Engineer: The target is an immunity protein Imm33 domain-containing protein from Stenotrophomonas: MAQQAEVCKRYGAEIDMPEAESKLGLTPSAACGVLPIHGLRHLPRGDASGWYVWSGDYSEDPDFFEPLHVNHALSSAMVFARYLALPPGWRFLIGADGYEDVWYDASLLATE

The starting nanobody, numbered sequentially, is: EVQLVESGGGLVQAGGSLRLSCVASGITIGDHPMAWYRQPPGNERDWVATIGRGGPYYADSVKGRFTVSRDNAKNTLYLQMNSLEPEDTATYYCWDNNHMIWGQGTLVTVSS

Structure prediction before any mutation:
Amino acid sequence: MAQQAEVCKRYGAEIDMPEAESKLGLTPSAACGVLPIHGLRHLPRGDASGWYVWSGDYSEDPDFFEPLHVNHALSSAMVFARYLALPPGWRFLIGADGYEDVWYDASLLATE
Amino acid sequence: EVQLVESGGGLVQAGGSLRLSCVASGITIGDHPMAWYRQPPGNERDWVATIGRGGPYYADSVKGRFTVSRDNAKNTLYLQMNSLEPEDTATYYCWDNNHMIWGQGTLVTVSS
Repeated sequence: MAQQAEVCKRYGAEIDMPEAESKLGLTPSAACGVLPIHGLRHLPRGDASGWYVWSGDYSEDPDFFEPLHVNHALSSAMVFARYLALPPGWRFLIGADGYEDVWYDASLLATE
Repeated sequence: EVQLVESGGGLVQAGGSLRLSCVASGITIGDHPMAWYRQPPGNERDWVATIGRGGPYYADSVKGRFTVSRDNAKNTLYLQMNSLEPEDTATYYCWDNNHMIWGQGTLVTVSS
């Protein structure tokens, strides 16, 4: 939680930690720490936290993302876990040697 | 309609240089991350370079040889490629993180 709060404070974002049993969409490459890693958060829905995290060749294939519980990403100390308390609408990009971009994208909150 | 169009590819001898351009239409590129990827023949699309708020960030294989930049007034992302090697042969794609879209690609062939 301390790392998550630190990121939110750095970027002026409110802390919005997802439910531990909720799920995020994740590629195996990002889970293994293959850089650069991208993340974005839609509004939560059902058991979905709204998070989608990936690296590599992005596609819209329905099977591109695999589900993972948020508490597993936290307990495994995945390299992106510190960003997970950013609220819906936030995005990140992280790379080697401390490279970090974090920004707000209101279009992620659009509903039909 | 959002569209990215790459140009500037071609045939070049090893040691040569090329400059790729990616012109965005239907959107204004801003400070959010944009990137170049490349797909060598018969291989997956690999990350090459990103430019975002944190400045440019490069894959190890191209550091010191390639420079990514953008000109917001021309709505254009650039990749300057120097000291080209046969291993740089690939179709090069522009990627816009915010809109999560790919360009159509421009082929670069580096002959020995």

Analyst: All structures and outcomes here are computed predictions, not measurements.

Engineer: Does Y57R/N97R sacrifice binding strength?

Analyst: Yes, predicted strength falls sharply, and no reliable pose emerges. The binder's Tyr57, in CDR2, originally rests against target Gly95, Ala96 and Tyr99, while its Asn97, in CDR3, hydrogen-bonds to target His38 and Arg91. Arginine might repel Arg91, but either replacement could be responsible.

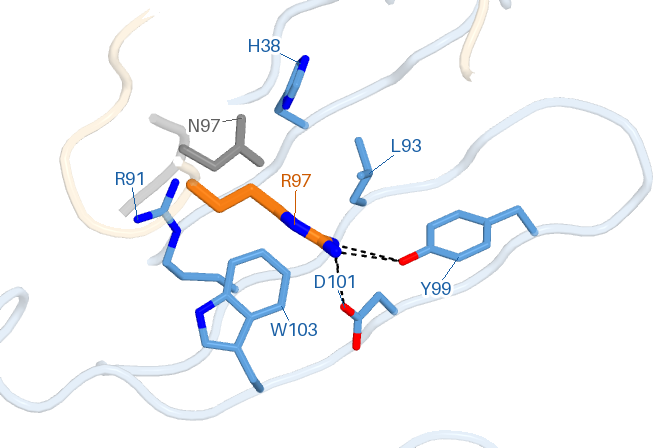
N97R near target His38, Arg91 and Trp103, with the old side chain gray, the new orange and the target blue. Dashes in these pictures mark polar contacts in a single prediction; the text follows the consensus of the predictions, so the two can differ.

Engineer: Does N97L alone undermine what the baseline does well?

Analyst: Yes, badly: the prediction no longer settles on a pose. Leucine cannot hydrogen-bond through its side chain, so the link to target His38 probably matters.

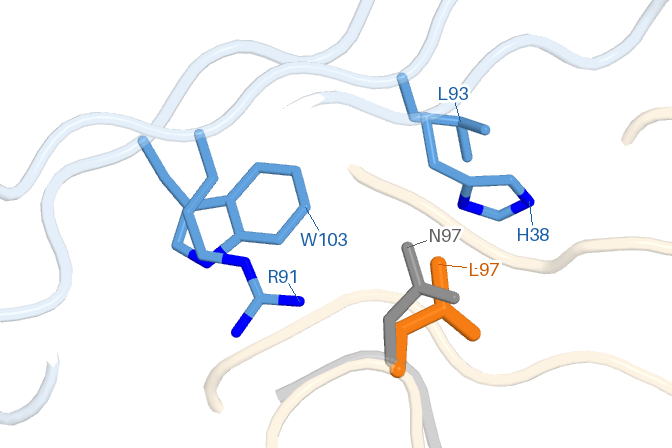
N97L overlaid on the earlier pose, beside target His38 and Arg91.

Engineer: Is G55Y a help, a hindrance or neither?

Analyst: A major predicted hindrance. Gly55 in CDR2 makes a backbone hydrogen bond to target Tyr99, whereas the variant has no dependable placement. The ring may crowd the loop, or the turn may need glycine's flexibility.

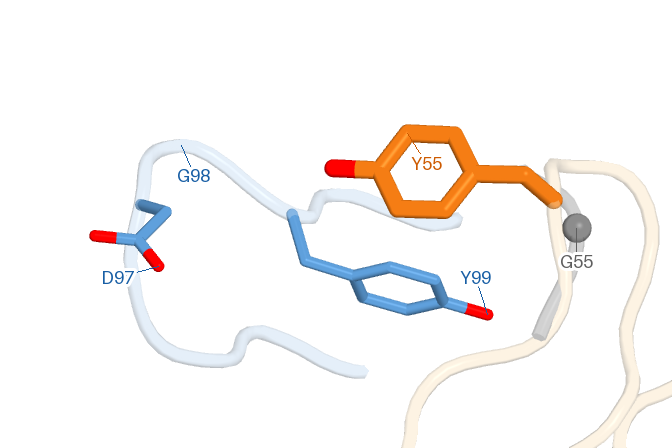
G55Y near target Asp97, Gly98 and Tyr99.

Engineer: Does G52H cost binding strength?

Analyst: Yes, a great deal in the prediction, which leaves the pose uncertain. Gly52 in CDR2 only grazes target Tyr99 and Asp101, but there may be no room for a ring.

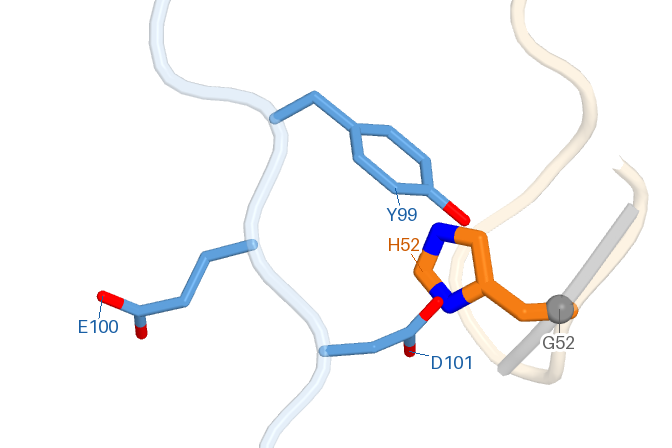
G52H overlaid on the earlier pose, beside target Tyr99, Glu100 and Asp101.

Engineer: Does G54K undercut the baseline?

Analyst: No, it is predicted to build on it and is carried forward. Lysine keeps this CDR2 position's backbone hydrogen bond to target Asp101 and adds bonds to target Tyr11 and the Glu100 backbone. The binder's Arg53 also settles against target Asp101 and Trp103. The gain plausibly comes from engaging more of this polar patch.

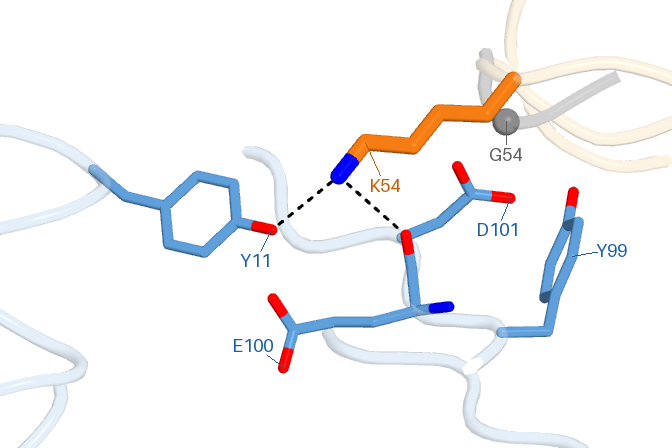
G54K with target Tyr11, Tyr99, Glu100 and Asp101.

Engineer: What is your verdict on R53Q?

Analyst: Neither help nor hindrance in the prediction, so Arg53 stays. Glutamine loses contact with target Trp103 but keeps the packing and backbone hydrogen bond with Asp101. The charge at this CDR2 position seems dispensable.

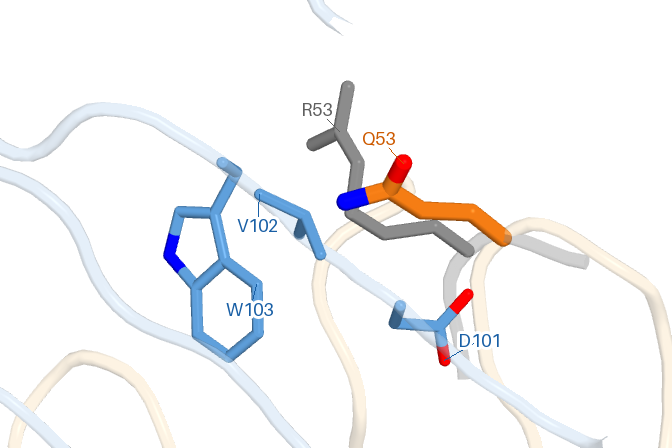
R53Q beside target Asp101, Val102 and Trp103.

Engineer: Does N97D give up binding strength?

Analyst: No, predicted strength improves, and Asp97 joins the baseline. Like asparagine, it hydrogen-bonds to target His38 and Arg91 and lies against Trp103, but it adds a salt bridge with Arg91. Binder His32 and Met100 gain packing, while Arg53 loses some. Keeping the shape while complementing a positive neighbor is the likely benefit.

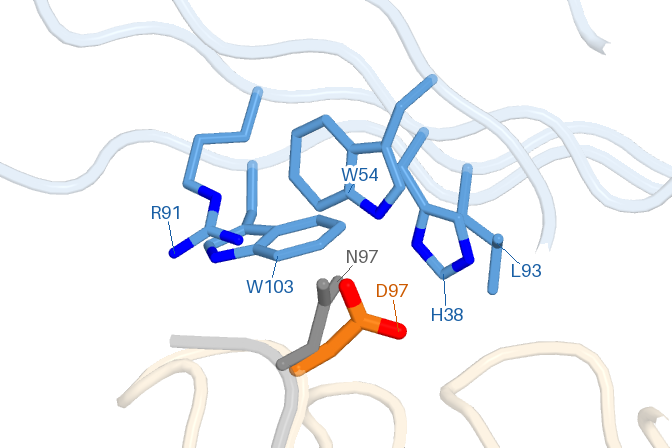
N97D among target His38, Trp54, Arg91, Leu93 and Trp103.

Engineer: Does P33T undermine the baseline?

Analyst: Yes, severely, by prediction. Pro33 in CDR1 nestles against target Leu93, Asp101 and Trp103. Threonine trades that for a hydrogen bond to Asp101, and binder His32 and Asn98 lose their hold on Trp103. A new salt bridge from binder Arg53 to Asp101 apparently cannot compensate.

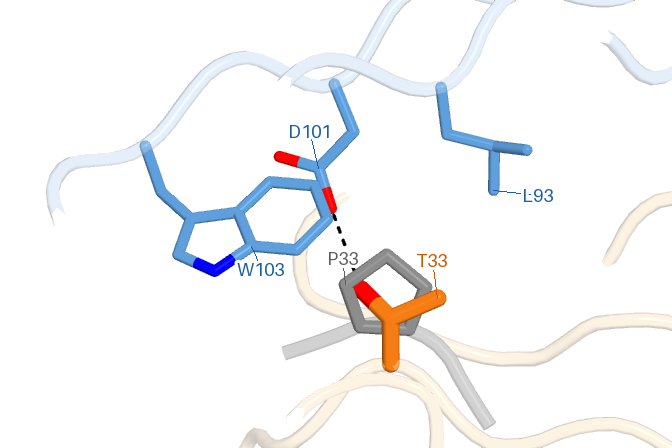
P33T facing target Leu93, Asp101 and Trp103.

Engineer: Would P33Y help, hinder or do neither?

Analyst: It is predicted to hinder greatly, with no convincing pose. Tyrosine is probably too large for the spot proline fills by target Leu93 and Trp103.

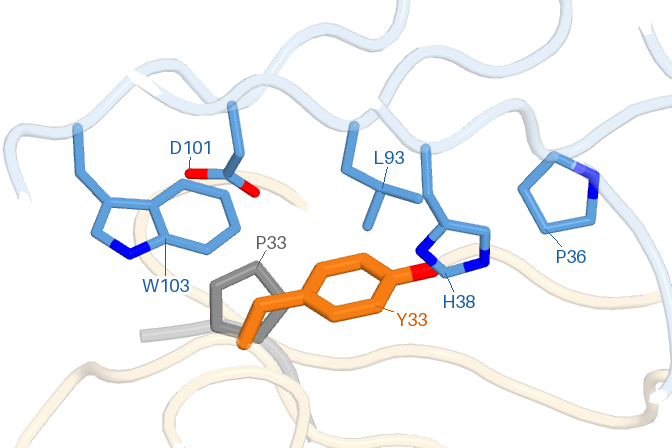
P33Y overlaid on the earlier pose, near target Leu93, Asp101 and Trp103.

Engineer: Does H32N/G52K sacrifice strength?

Analyst: Yes, the predicted loss is large and the placement unreliable. His32 in CDR1 had leaned on target Trp103, and Gly52 had skimmed Tyr99 and Asp101. Crowding at position 52 would fit the G52H result, but this round cannot separate the replacements.

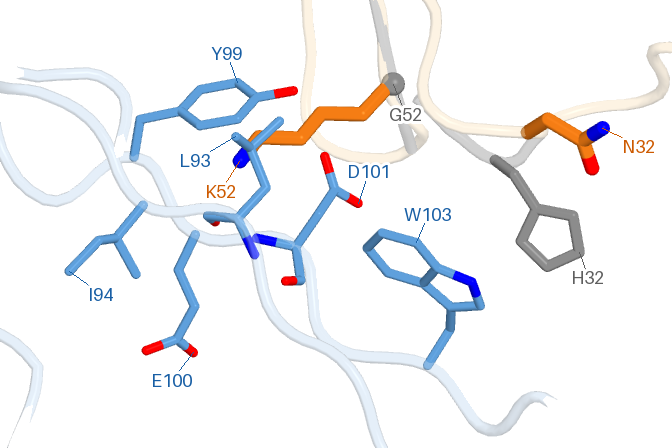
H32N/G52K overlaid on the earlier pose, near target Tyr99, Asp101 and Trp103.

Engineer: Does Y57W erode what the baseline does well?

Analyst: Yes, predicted binding is weaker. Tryptophan keeps target Gly95 and Ala96 and reaches Pro36, but loses the Tyr99 packing and the hydrogen bond to Ala96. Backbone bonds from binder Gly55 and Arg45 also disappear. The larger ring may sit poorly beside Tyr99.

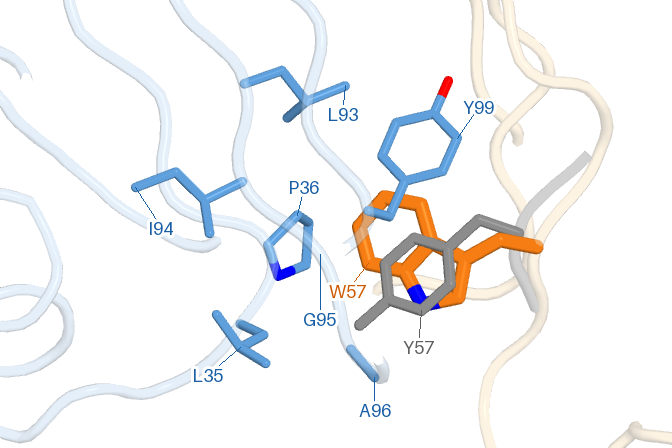
Y57W near target Pro36, Gly95, Ala96 and Tyr99.

Engineer: How do you judge P33G/I51Y?

Analyst: A large predicted hindrance. Gly33 retains none of proline's packing, and Tyr51 in CDR2 finds no lasting contact where isoleucine brushed target Tyr99. Binder Arg53 and Gly55 lose their backbone bonds to the target too. Removing proline is a likely cause, though I51Y may contribute.

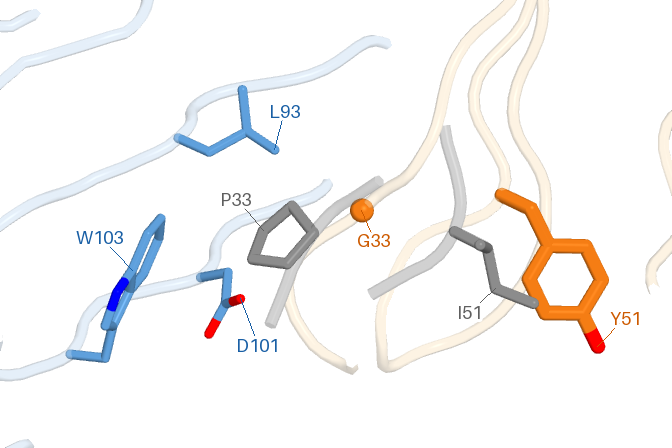
P33G/I51Y with target Leu93, Asp101 and Trp103.

Engineer: Does K54S/Y57I cost strength?

Analyst: No, predicted strength improves, and both enter the baseline. Ser54 keeps the packing on target Tyr99 and the bond to the Glu100 backbone, but gives up the Tyr11 bond and a salt bridge lysine has by now formed with Glu100. Ile57 touches only Tyr99, and binder Gly55 loses its bond there. These thinner contacts do not explain the gain, and neither replacement can be credited alone.

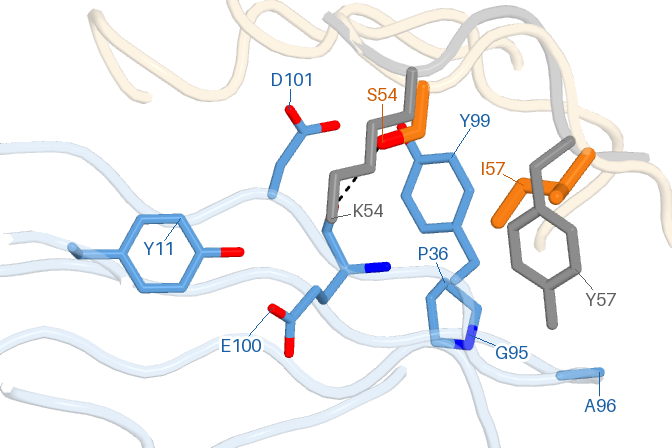
K54S/Y57I near target Tyr11, Ala96, Tyr99 and Glu100.

Engineer: Does W95F undermine the baseline?

Analyst: Yes, it is predicted to bind less well. Either ring at this CDR3 position meets target Tyr58, but with phenylalanine, binder His32 and Asp97 leave target Trp103, and Arg45 loses its backbone bond to target Asp57. CDR2 gains hydrogen bonds, yet tryptophan's bulk may seat the whole interface better.

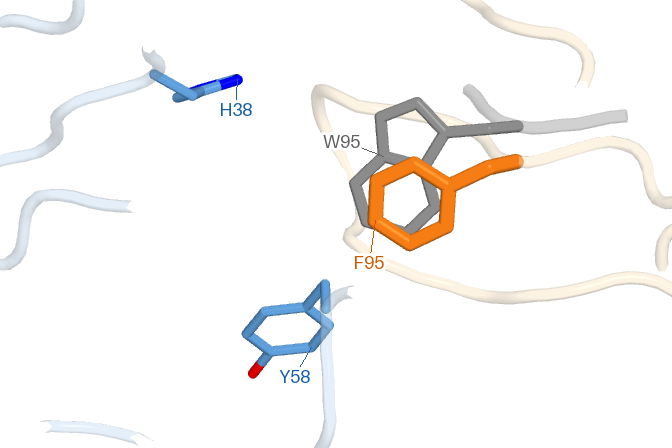
W95F beside target His38 and Tyr58.

Engineer: Is P33N a help, a hindrance or neither?

Analyst: A severe predicted hindrance. Asparagine keeps proline's partners, target Leu93, Asp101 and Trp103, and even hydrogen-bonds to Asp101. However, binder His32, Asp97 and Asn98 lose contact with Trp103, despite gains at Arg53 and Ser54. Proline's compact, rigid ring probably positions its neighbors, which would fit every replacement here.

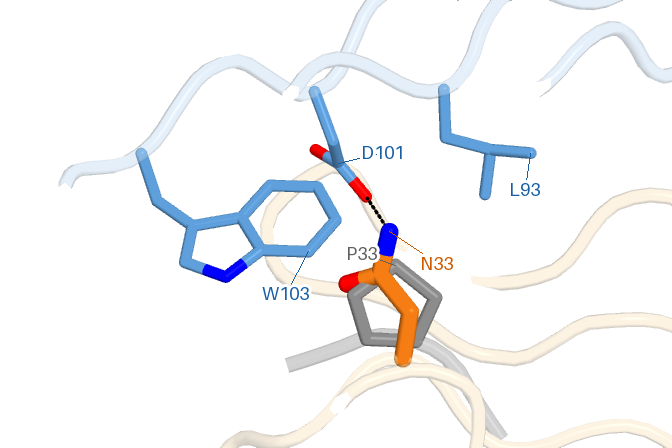
P33N facing target Leu93, Asp101 and Trp103.

Engineer: Does S54T sacrifice strength?

Analyst: No, predicted strength is about the same, and Ser54 stays. Threonine only skims target Tyr99, Glu100 and Asp101, so serine's packing and hydrogen bond appear inessential.

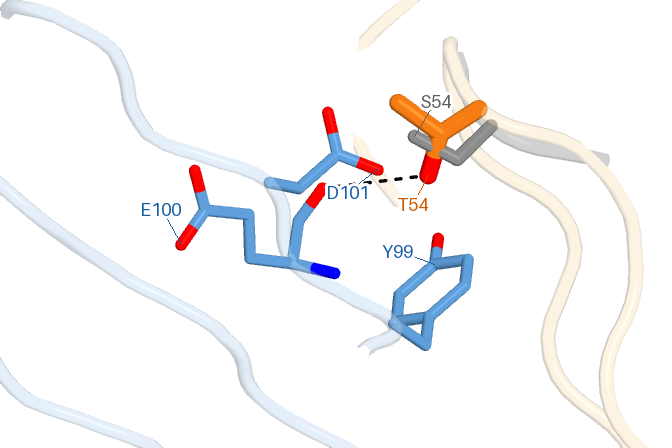
S54T near target Tyr99, Glu100 and Asp101.

Engineer: Which design is best overall?

Analyst: The one carrying G54S/Y57I/N97D, with a confident modelled interface and far better predicted binding than the start: EVQLVESGGGLVQAGGSLRLSCVASGITIGDHPMAWYRQPPGNERDWVATIGRSGPIYADSVKGRFTVSRDNAKNTLYLQMNSLEPEDTATYYCWDDNHMIWGQGTLVTVSS

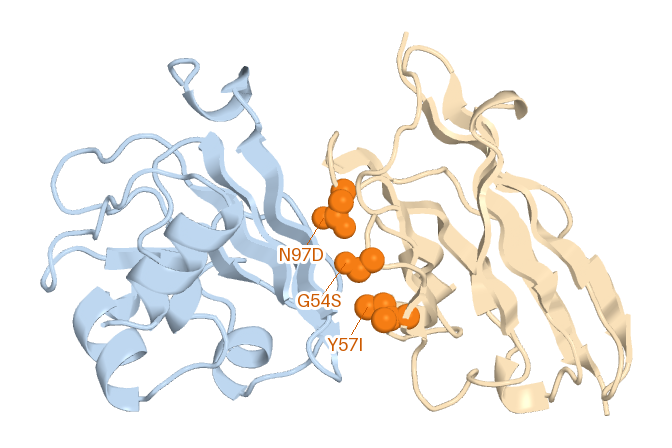
The final complex, with the target pale blue, the binder pale orange and the changed side chains as orange spheres.

Engineer: What does this target want from a binder?

Analyst: The predictions favor Pro33 against target Leu93, Asp101 and Trp103, with binder His32, Asp97 and Asn98 also holding Trp103. Position 97 does best with a short, acidic hydrogen-bonding side chain near target His38 and Arg91, although its salt bridge is absent from the final model.

Target Tyr58 favors tryptophan over phenylalanine at binder position 95, and Met100 packs alongside. Framework residues Tyr37, Arg45, Trp47 and Trp102 meet target His38, Asp57, Pro36 and Tyr58 respectively, though these and Met100 remain untested.

In CDR2, the predictions favor glycine at 52 and 55, accept several polar side chains at 53 and 54, and prefer Ile57 against target Tyr99 when paired with Ser54. They argue against replacing Pro33, putting leucine at 97, or placing rings at 52 and 55 or tryptophan at 57. Extra hydrogen bonds to target Asp101 do not appear to repay a loosened hold on Trp103.